# Fitting a nanobody to the helix and strand face of an acylphosphatase

This site on an acylphosphatase from Echinimonadaceae poses a mixed chemical problem. A helical stretch presents acidic side chains, while the neighbouring strands offer hydrophobic groups and backbone hydrogen-bonding partners. A binder must cover the greasy parts without stranding the polar ones.

Target sequence: MSQAAFKGYISGLVQGVGFRFHTMQKAQQLYLNGYAENLADGRVCVYAEGEMNHLQNLVDWLEEGPPSAQVSTITVEWQEQIGIEGFDIR

Starting nanobody (VHH, 124 residues): QVQLVESGGGLVQAGGSLRLSCAASRRTDDFYAMAWFRQAPGKEREFVAKIYIRGGDTTYGDSVKGRFTISRDKGKNTVYLQMDSLKPEDTAVYYCAARGLTIIRGPRGGYDYWGQGTQVTVSS

Predicted structure:
């Protein structure tokens, strides 16, 4: 059981479709802390930290996203935790 | 460029075992996940097993659970599929696949790199 973090960049039809809200819900189910935010270029950025296996489940979910979204690309960058409490929508 | 090469296929009697290997042209630590798929003649390609590279967790298709084991050597560029209690229904070409840290969704199920396959034939 290892603690880790990632920053994910999700491209496609991903803004204005509830992506950040559903990401927060999924992250909460997986006991992950972090945030989801809309980027000016149309992508969504997700930062998550917690148990490695739960992070991997979140990445797999992000590849599909909520039914209203159309994910084209996801880029995952593994990194060290920064120590966020809870999961925010930004 | 990533290349994946499968080996270890062959002919085996039902109830027997085989171990497939997949050698990658670079370290497996550079991937998000690696997987085995299989395709029998006239059938759709079927998911067999996946290993998450960083965390080491594994998942399996329902038809192979309890009989097949996916693993890798840390620090090496090889992923394995141990196939035990083989059945004639396991006869197929087995493909190694890998997905990088950037995943483009498409008809190949999100796997960016594929090997050429190795034949496994299980006789009754």
């Amino acid at each position: 059981m290892s603690q880790a973090a990632f920053k994910g960049y999700i491209s496609g039809l991903v803004q204005g479709v509830g992506f950040r809200f559903h990401t927060m819900q999924k992250a909460q189910q997986l006991y992950l802390n972090g945030y989801a935010e809309n980027l000016a270029d149309g992508r969504v950025c997700v930062y998550a930290e917690g148990e490695m296996n739960h992070l991997q489940n979140l990445v797999d979910w992000l590849e599909e996203g909520p039914p209203s979204a159309q994910v084209s690309t996801i880029t995952v960058e593994w990194q060290e935790q920064i120590g966020i409490e809870g999961f925010d929508i930004r | 460029q990533v290349q994946l090469v499968e080996s270890g296929g062959g002919l085996v009697q039902a109830g027997g075992s085989l171990r497939l290997s997949c050698a990658a042209s670079r370290r497996t630590d550079d991937f998000y996940a690696m997987a085995w798929f299989r395709q029998a003649p006239g059938k759709e390609r079927e998911f067999v097993a996946k290993i998450y590279i960083r965390g080491g967790d594994t998942t399996y298709g329902d038809s192979v659970k309890g009989r097949f084991t996916i693993s890798r050597d840390k620090g090496k560029n090889t992923v394995y599929l141990q196939m035990d209690s083989l059945k004639p229904e396991d006869t197929a070409v087995y493909y190694c696949a890998a997905r990088g840290l950037t995943i483009i969704r498409g008809p190949r199920g999100g796997y960016d790199y594929w090997g050429q396959g190795t034949q496994v034939t299980v006789s009754s």

Every structure and every change in binding here is a computational prediction, unconfirmed by measurement. Numbering runs sequentially along each chain and follows no antibody scheme.

At the start, the binder's CDR1 and CDR2 loops meet the target around Gln56, Asp60 and Trp78, while CDR3 runs along target residues Val71 to Val76 and reaches Glu63 and Glu64. All edits are to the binder, and each design is built on and compared with the running best, initially the starting nanobody.

## Design 1: Tyr52Gly + Leu101Glu

Q: What does Tyr52Gly + Leu101Glu do?

A: Predicted binding is far weaker. In CDR2, Tyr52 lies against target Gln56 and Asp60 and hydrogen-bonds to the latter; in CDR3, Leu101 covers target Val76. The variant has no reliable pose, but losing the ring or placing charge beside a valine could each be costly.

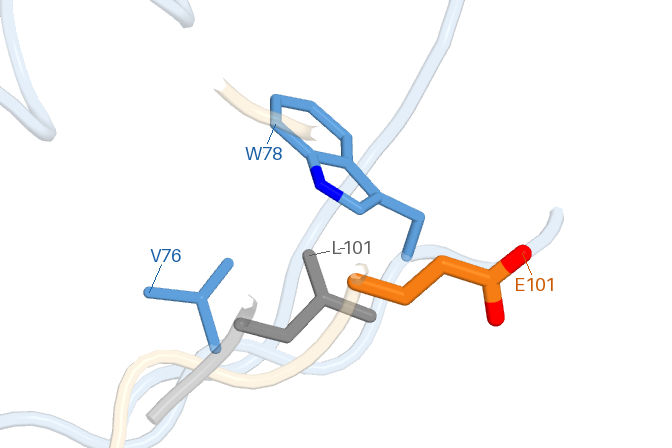
Leu101Glu near target Val76 and Trp78, with the old side chain gray, the new one orange and target residues blue. In every panel, a dashed line is a polar contact in that particular model; some don't hold up in repeat predictions, and the text doesn't count them.

## Design 2: Tyr32Ile + Ile104Phe

Q: How does Tyr32Ile + Ile104Phe fare?

A: It is strongly disfavored by the calculation. Tyr32 in CDR1 rests on target Val59 and Trp78 and hydrogen-bonds to Asp60 and the Gln56 backbone, bonds an isoleucine side chain cannot make. Phenylalanine adds bulk where Ile104 meets target Thr73. The new arrangement is uncertain.

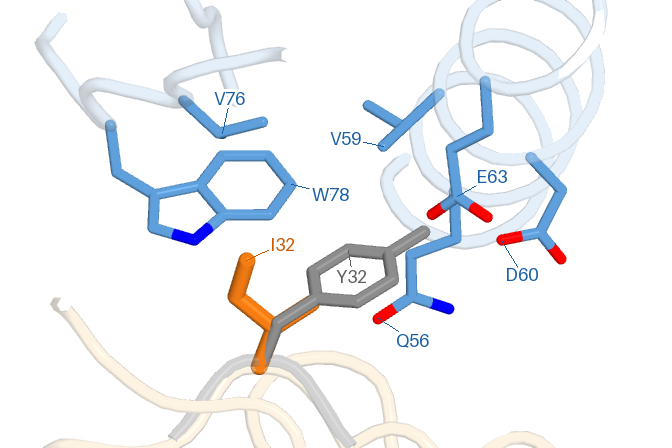
Tyr32Ile, laid onto the earlier design's pose, near target Gln56, Val59, Asp60 and Trp78.

## Design 3: Tyr52Phe + Arg105Phe

Q: What follows from Tyr52Phe + Arg105Phe?

A: Computed binding goes down, and no dependable pose emerges. Position 52 gives up the hydroxyl suited to target Asp60, and CDR3 position 105 gives up the charge that pairs with target Glu64. Plain aromatic rings probably serve these acids poorly.

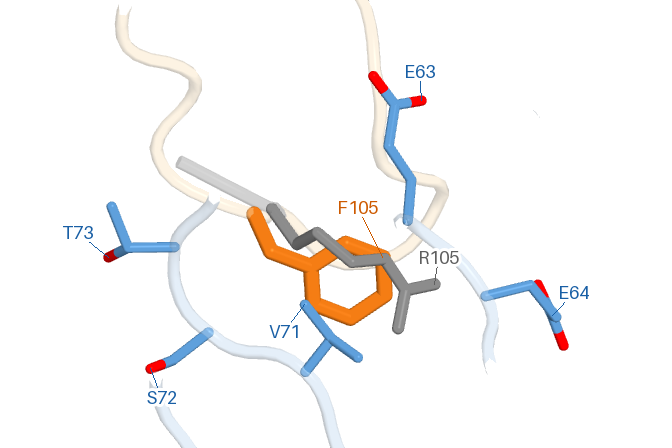
Arg105Phe near target Glu63, Glu64, Val71 and Ser72.

## Design 4: Tyr32Val + Tyr52Asn

Q: Does Tyr32Val + Tyr52Asn help or hurt?

A: It is expected to hurt badly. Both tyrosines contact target Gln56 and Asp60. Valine is only hydrophobic and asparagine only polar, so neither is likely to replace a ring that both packs and hydrogen-bonds. The model cannot place this variant with confidence.

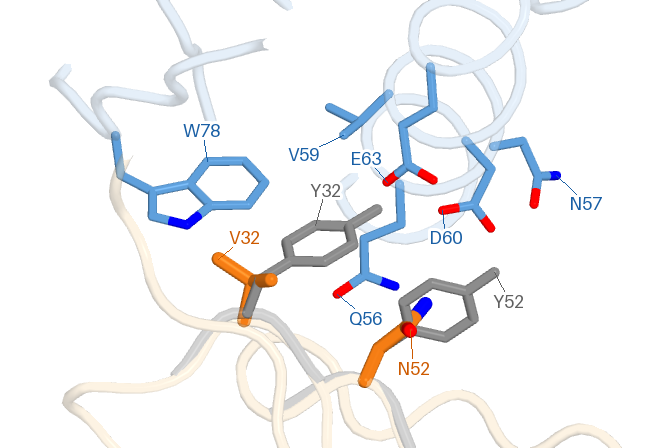
Tyr32Val + Tyr52Asn, laid onto the earlier design's pose, near target Gln56, Val59, Asp60 and Trp78.

## Design 5: Lys50Gln + Leu101Phe

Q: What happens with Lys50Gln + Leu101Phe?

A: The design is predicted to bind far worse. Glutamine removes a CDR2 charge that grazes target Asp60, and phenylalanine may be too large for leucine's place on target Val76. With the pose unresolved, both explanations are tentative.

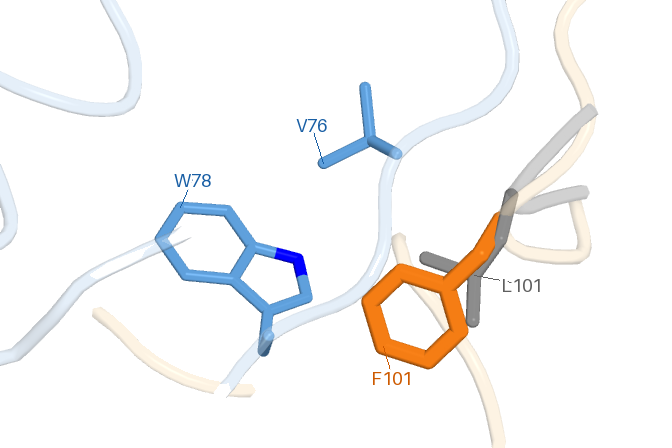
Leu101Phe near target Val76 and Trp78.

## Design 6: Arg54Lys + Gly106Arg

Q: How does Arg54Lys + Gly106Arg compare?

A: Predicted binding is far stronger, and both edits enter the running best. Lys54 in CDR2 lies on target Met52 and Trp78, as arginine did, while CDR3 position 106 has no lasting contact before or after. Binder Asp57 gains a hydrogen bond to target Gln56, and binder Ile103 loses its packing on target Ile74. These shifts do not clearly explain so large a gain.

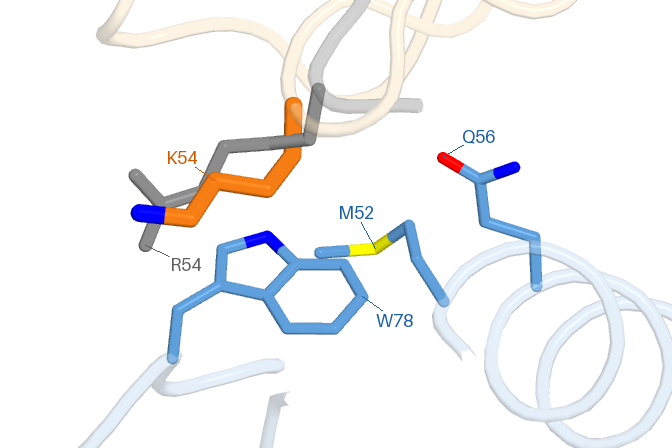
Arg54Lys near target Met52, Gln56 and Trp78.

## Design 7: Ile104Leu + Arg105Asn

Q: What comes of Ile104Leu + Arg105Asn?

A: Computed binding goes down sharply. Leu104 settles on target Thr73, which isoleucine only brushes in the running best. Asn105 keeps the backbone pairing with target Ser72 and adds a hydrogen bond to the Val71 backbone, but loses the Glu64 salt bridge and the packing on Glu63. A short, neutral amide seems a poor substitute for arginine's reach and charge.

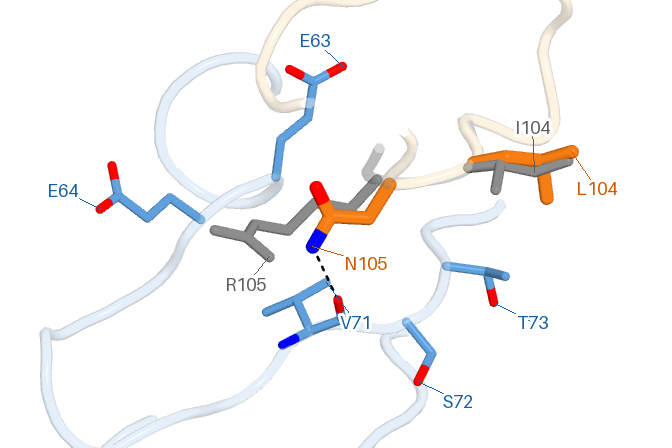
Ile104Leu + Arg105Asn near target Glu63, Glu64, Val71, Ser72 and Thr73.

## Design 8: Arg99Thr + Ile104Leu

Q: What is the effect of Arg99Thr + Ile104Leu?

A: The calculation disfavors it. Threonine forfeits the salt bridge from CDR3 Arg99 to target Glu63, and binder Arg105 stops packing on that glutamate. Leu104 again meets target Thr73, binder Lys50 pairs with target Asp60, and binder Ile103 regains target Ile74. These gains apparently fail to offset leaving Glu63 without its charged partner.

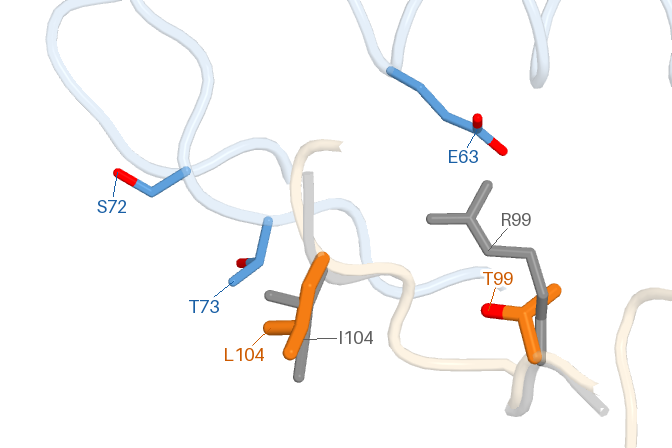
Arg99Thr + Ile104Leu near target Glu63, Ser72 and Thr73.

## Design 9: Ala33His + Lys54Pro

Q: Where does Ala33His + Lys54Pro lead?

A: Predicted binding is much weaker, with no trustworthy pose. Proline removes the long chain lying on target Met52 and Trp78 and may distort CDR2. Ala33 makes no steady contact, but histidine could crowd CDR1 next to binder Tyr32.

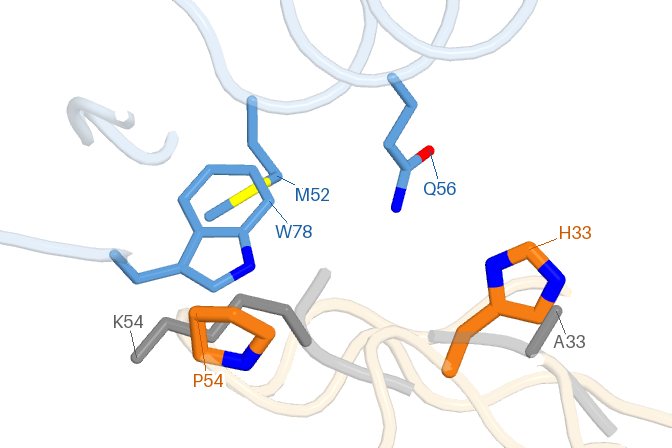
Ala33His + Lys54Pro with target Met52, Gln56 and Trp78.

## Design 10: Lys50Arg + Ile104Thr

Q: Does Lys50Arg + Ile104Thr help or hurt?

A: It is expected to hurt. Arg50 loses lysine's light touch on target Asp60, while Thr104 skims target Glu63, Ser72 and Thr73 just as isoleucine does. Binder Ile103 regains its packing on target Ile74. The contacts offer little explanation.

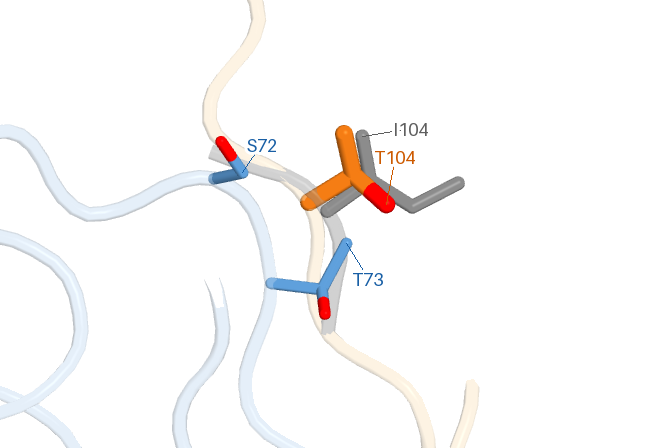
Ile104Thr near target Ser72 and Thr73.

## Design 11: Gly56Gln + Arg99Lys

Q: What does Gly56Gln + Arg99Lys do?

A: Computed binding goes up, and both edits join the running best. Lys99 preserves the salt bridge to target Glu63, and the binder's new Gln56 in CDR2 just brushes the target's own Gln56. Binder Lys50 now forms a salt bridge with target Asp60. Design 8 had that bridge without the one to Glu63, so holding both may be what helps.

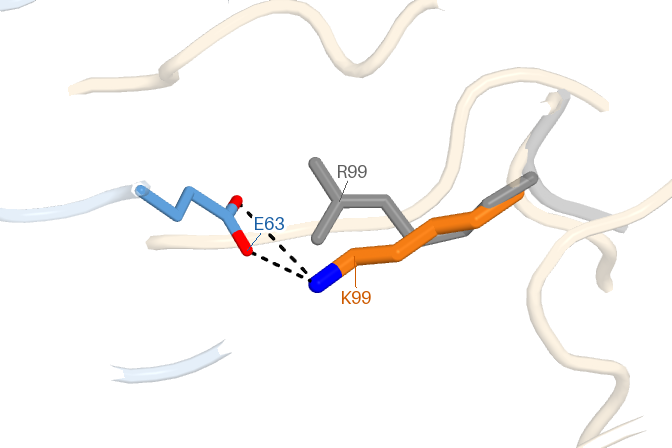
Arg99Lys near target Glu63.

## Design 12: Ile53Met + Ile104Asp

Q: How does Ile53Met + Ile104Asp fare?

A: It is predicted to bind worse. CDR2 position 53 has no steady target contact with either side chain. Asp104 still grazes target Ser72 and Thr73 but no longer Glu63, whose negative charge may repel it.

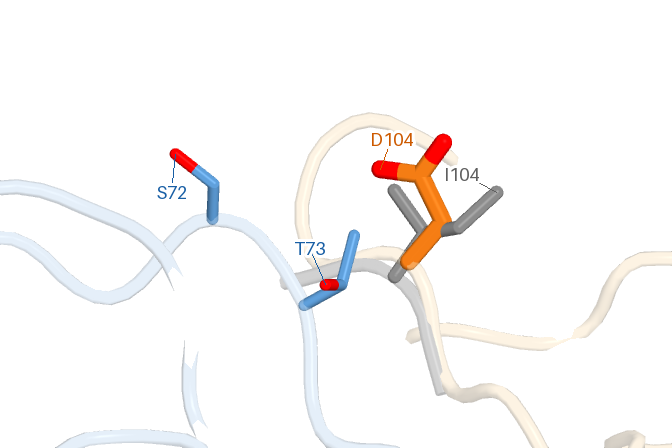
Ile104Asp near target Ser72 and Thr73.

## Design 13: Ala33Ser + Ile104Asp

Q: What happens with Ala33Ser + Ile104Asp?

A: Predicted binding is weaker. Ser33, like alanine, makes no lasting contact, and Asp104 again loses touch with target Glu63. Suspicion falls on the shared aspartate, although it is not tested alone.

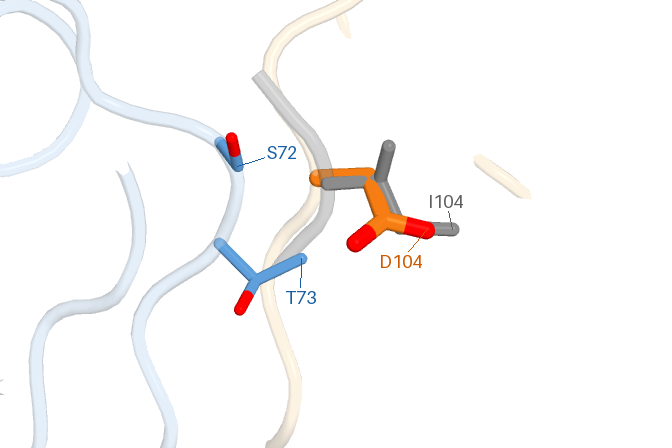
Ile104Asp, in the Ser33 variant, near target Ser72 and Thr73.

## Design 14: Gln56Gly + Pro107Tyr

Q: What follows from Gln56Gly + Pro107Tyr?

A: Computed binding is essentially unchanged, and the running best stands. Binder position 56 skims target Gln56 either way, and CDR3 position 107 forms no steady contact. This hints that the glutamine contributed little in design 11, though the tyrosine could mask a loss.

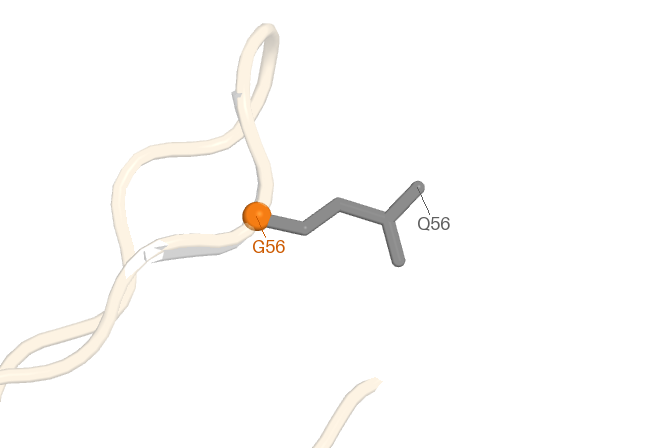
Gln56Gly in the binder, with no target residue close enough to be drawn.

## Design 15: Tyr32Phe + Ile104Asp

Q: How does Tyr32Phe + Ile104Asp compare?

A: The pair is disfavored by the calculation. Phe32 packs against target Gln56, Val59 and Trp78 but loses both of tyrosine's hydrogen bonds. Asp104 grazes only target Ser72, and binder Arg105 gains a hydrogen bond to the target Glu63 backbone. The ring seems able to hold the pose, but the hydroxyl's worth cannot be separated from the aspartate's effect.

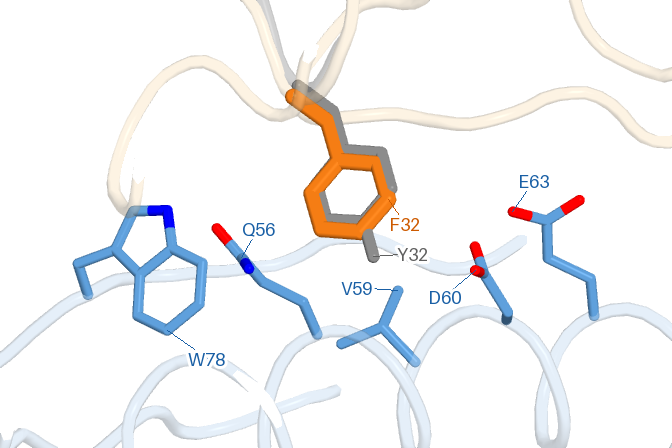
Tyr32Phe near target Gln56, Val59, Asp60 and Trp78.

## Design 16: Asp29Glu + Arg108Glu

Q: What comes of Asp29Glu + Arg108Glu?

A: The design is predicted to bind better and becomes the running best, carrying both edits. Neither position 29 in CDR1 nor 108 in CDR3 holds a target contact before or after, so contacts do not explain the gain. An effect on loop shape is possible.

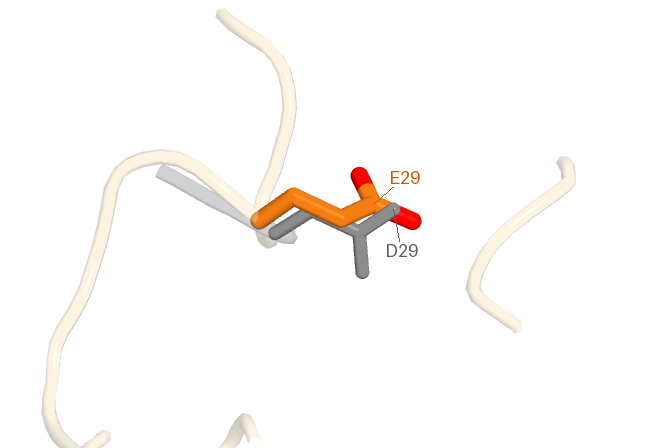
Asp29Glu, with no target residue close enough to be drawn.

## Design 17: Lys54Ile + Ile104Asp

Q: What is the effect of Lys54Ile + Ile104Asp?

A: Computed binding goes down. Ile54 retains the packing on target Met52 and Trp78, and Asp104 now hydrogen-bonds to target Thr73. That bond may not repay the cost of bringing an acid toward an acidic surface, though the lost lysine could also matter.

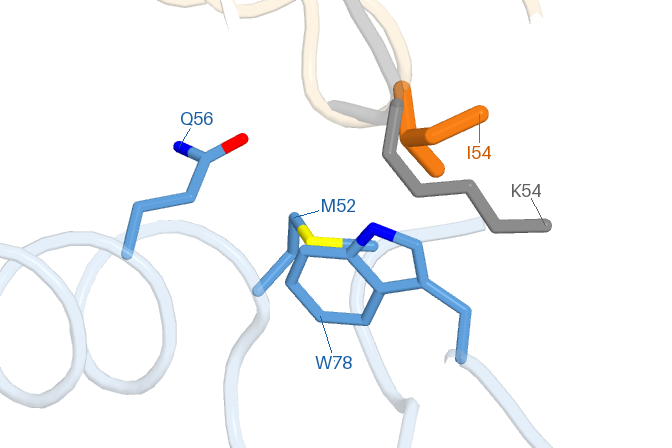
Lys54Ile near target Met52, Gln56 and Trp78.

## Design 18: Tyr32Ala + Gly55Ala

Q: Where does Tyr32Ala + Gly55Ala lead?

A: Predicted binding is far weaker, and the pose is unreliable. Ala32 lacks the ring that covers target Val59 and Trp78, echoing the isoleucine and valine variants. A methyl group at position 55 may also disturb the CDR2 backbone where it hydrogen-bonds to target Gln56.

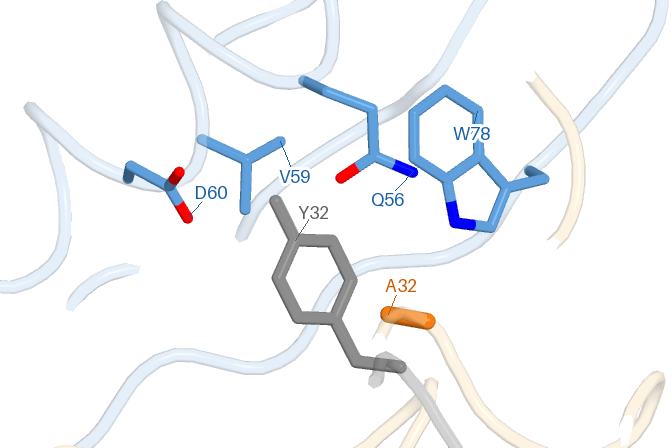
Tyr32Ala near target Gln56, Val59, Asp60 and Trp78.

## Design 19: Lys50His + Arg105Tyr

Q: Does Lys50His + Arg105Tyr help or hurt?

A: It is expected to hurt. His50 loses the salt bridge to target Asp60. Tyr105 keeps the backbone pairing with target Ser72 and lies against Ser72 and Glu64, but gives up the Glu64 salt bridge and the packing on Glu63 and Val71. Packing alone probably cannot replace the lost charge pairs.

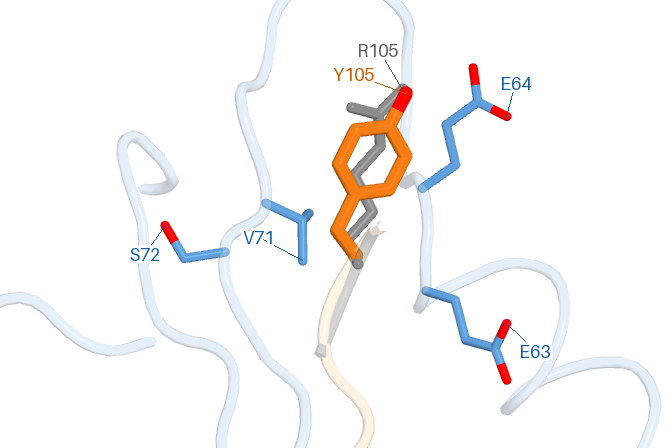
Arg105Tyr near target Glu63, Glu64, Val71 and Ser72.

## The final design

Design 16 is the overall best, carrying Asp29Glu + Arg54Lys + Gly56Gln + Arg99Lys + Gly106Arg + Arg108Glu. It is predicted to bind far better than the start, with a confidently modelled interface.

Final sequence: QVQLVESGGGLVQAGGSLRLSCAASRRTEDFYAMAWFRQAPGKEREFVAKIYIKGQDTTYGDSVKGRFTISRDKGKNTVYLQMDSLKPEDTAVYYCAAKGLTIIRRPEGGYDYWGQGTQVTVSS

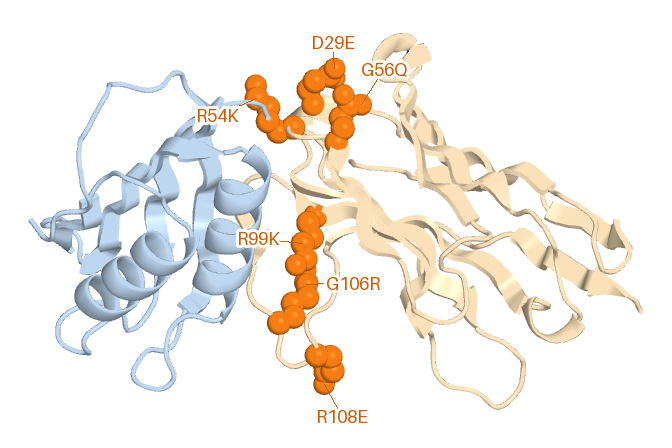
The final complex, with the target pale blue, the binder pale orange and side chains that differ from the start as orange spheres.

## What this target wants

Because edits come in pairs, preferences at single positions are inferences. The predictions favor a positive partner for each of the target's acids: binder Lys50 for Asp60, Lys99 for Glu63 and Arg105 for Glu64. Every design that neutralizes one of these binder positions is disfavored, as is the one with arginine at 50.

They also favor tyrosines at binder positions 32 and 52, which combine packing with hydrogen bonds to target Asp60. Lys54 covers target Met52 and Trp78, while the Gly55 backbone and Asp57 engage target Gln56.

Along the strand, binder Leu101, Ile103 and Arg105 pair backbone to backbone with target Val76, Ile74 and Ser72, and binder Thr102 hydrogen-bonds to target Thr75. The predictions favor keeping leucine at 101 and isoleucine at 104, despite the latter's light contact. They argue against non-aromatic residues at 32 or 52, charge or extra bulk at 101, aspartate at 104 and proline at 54.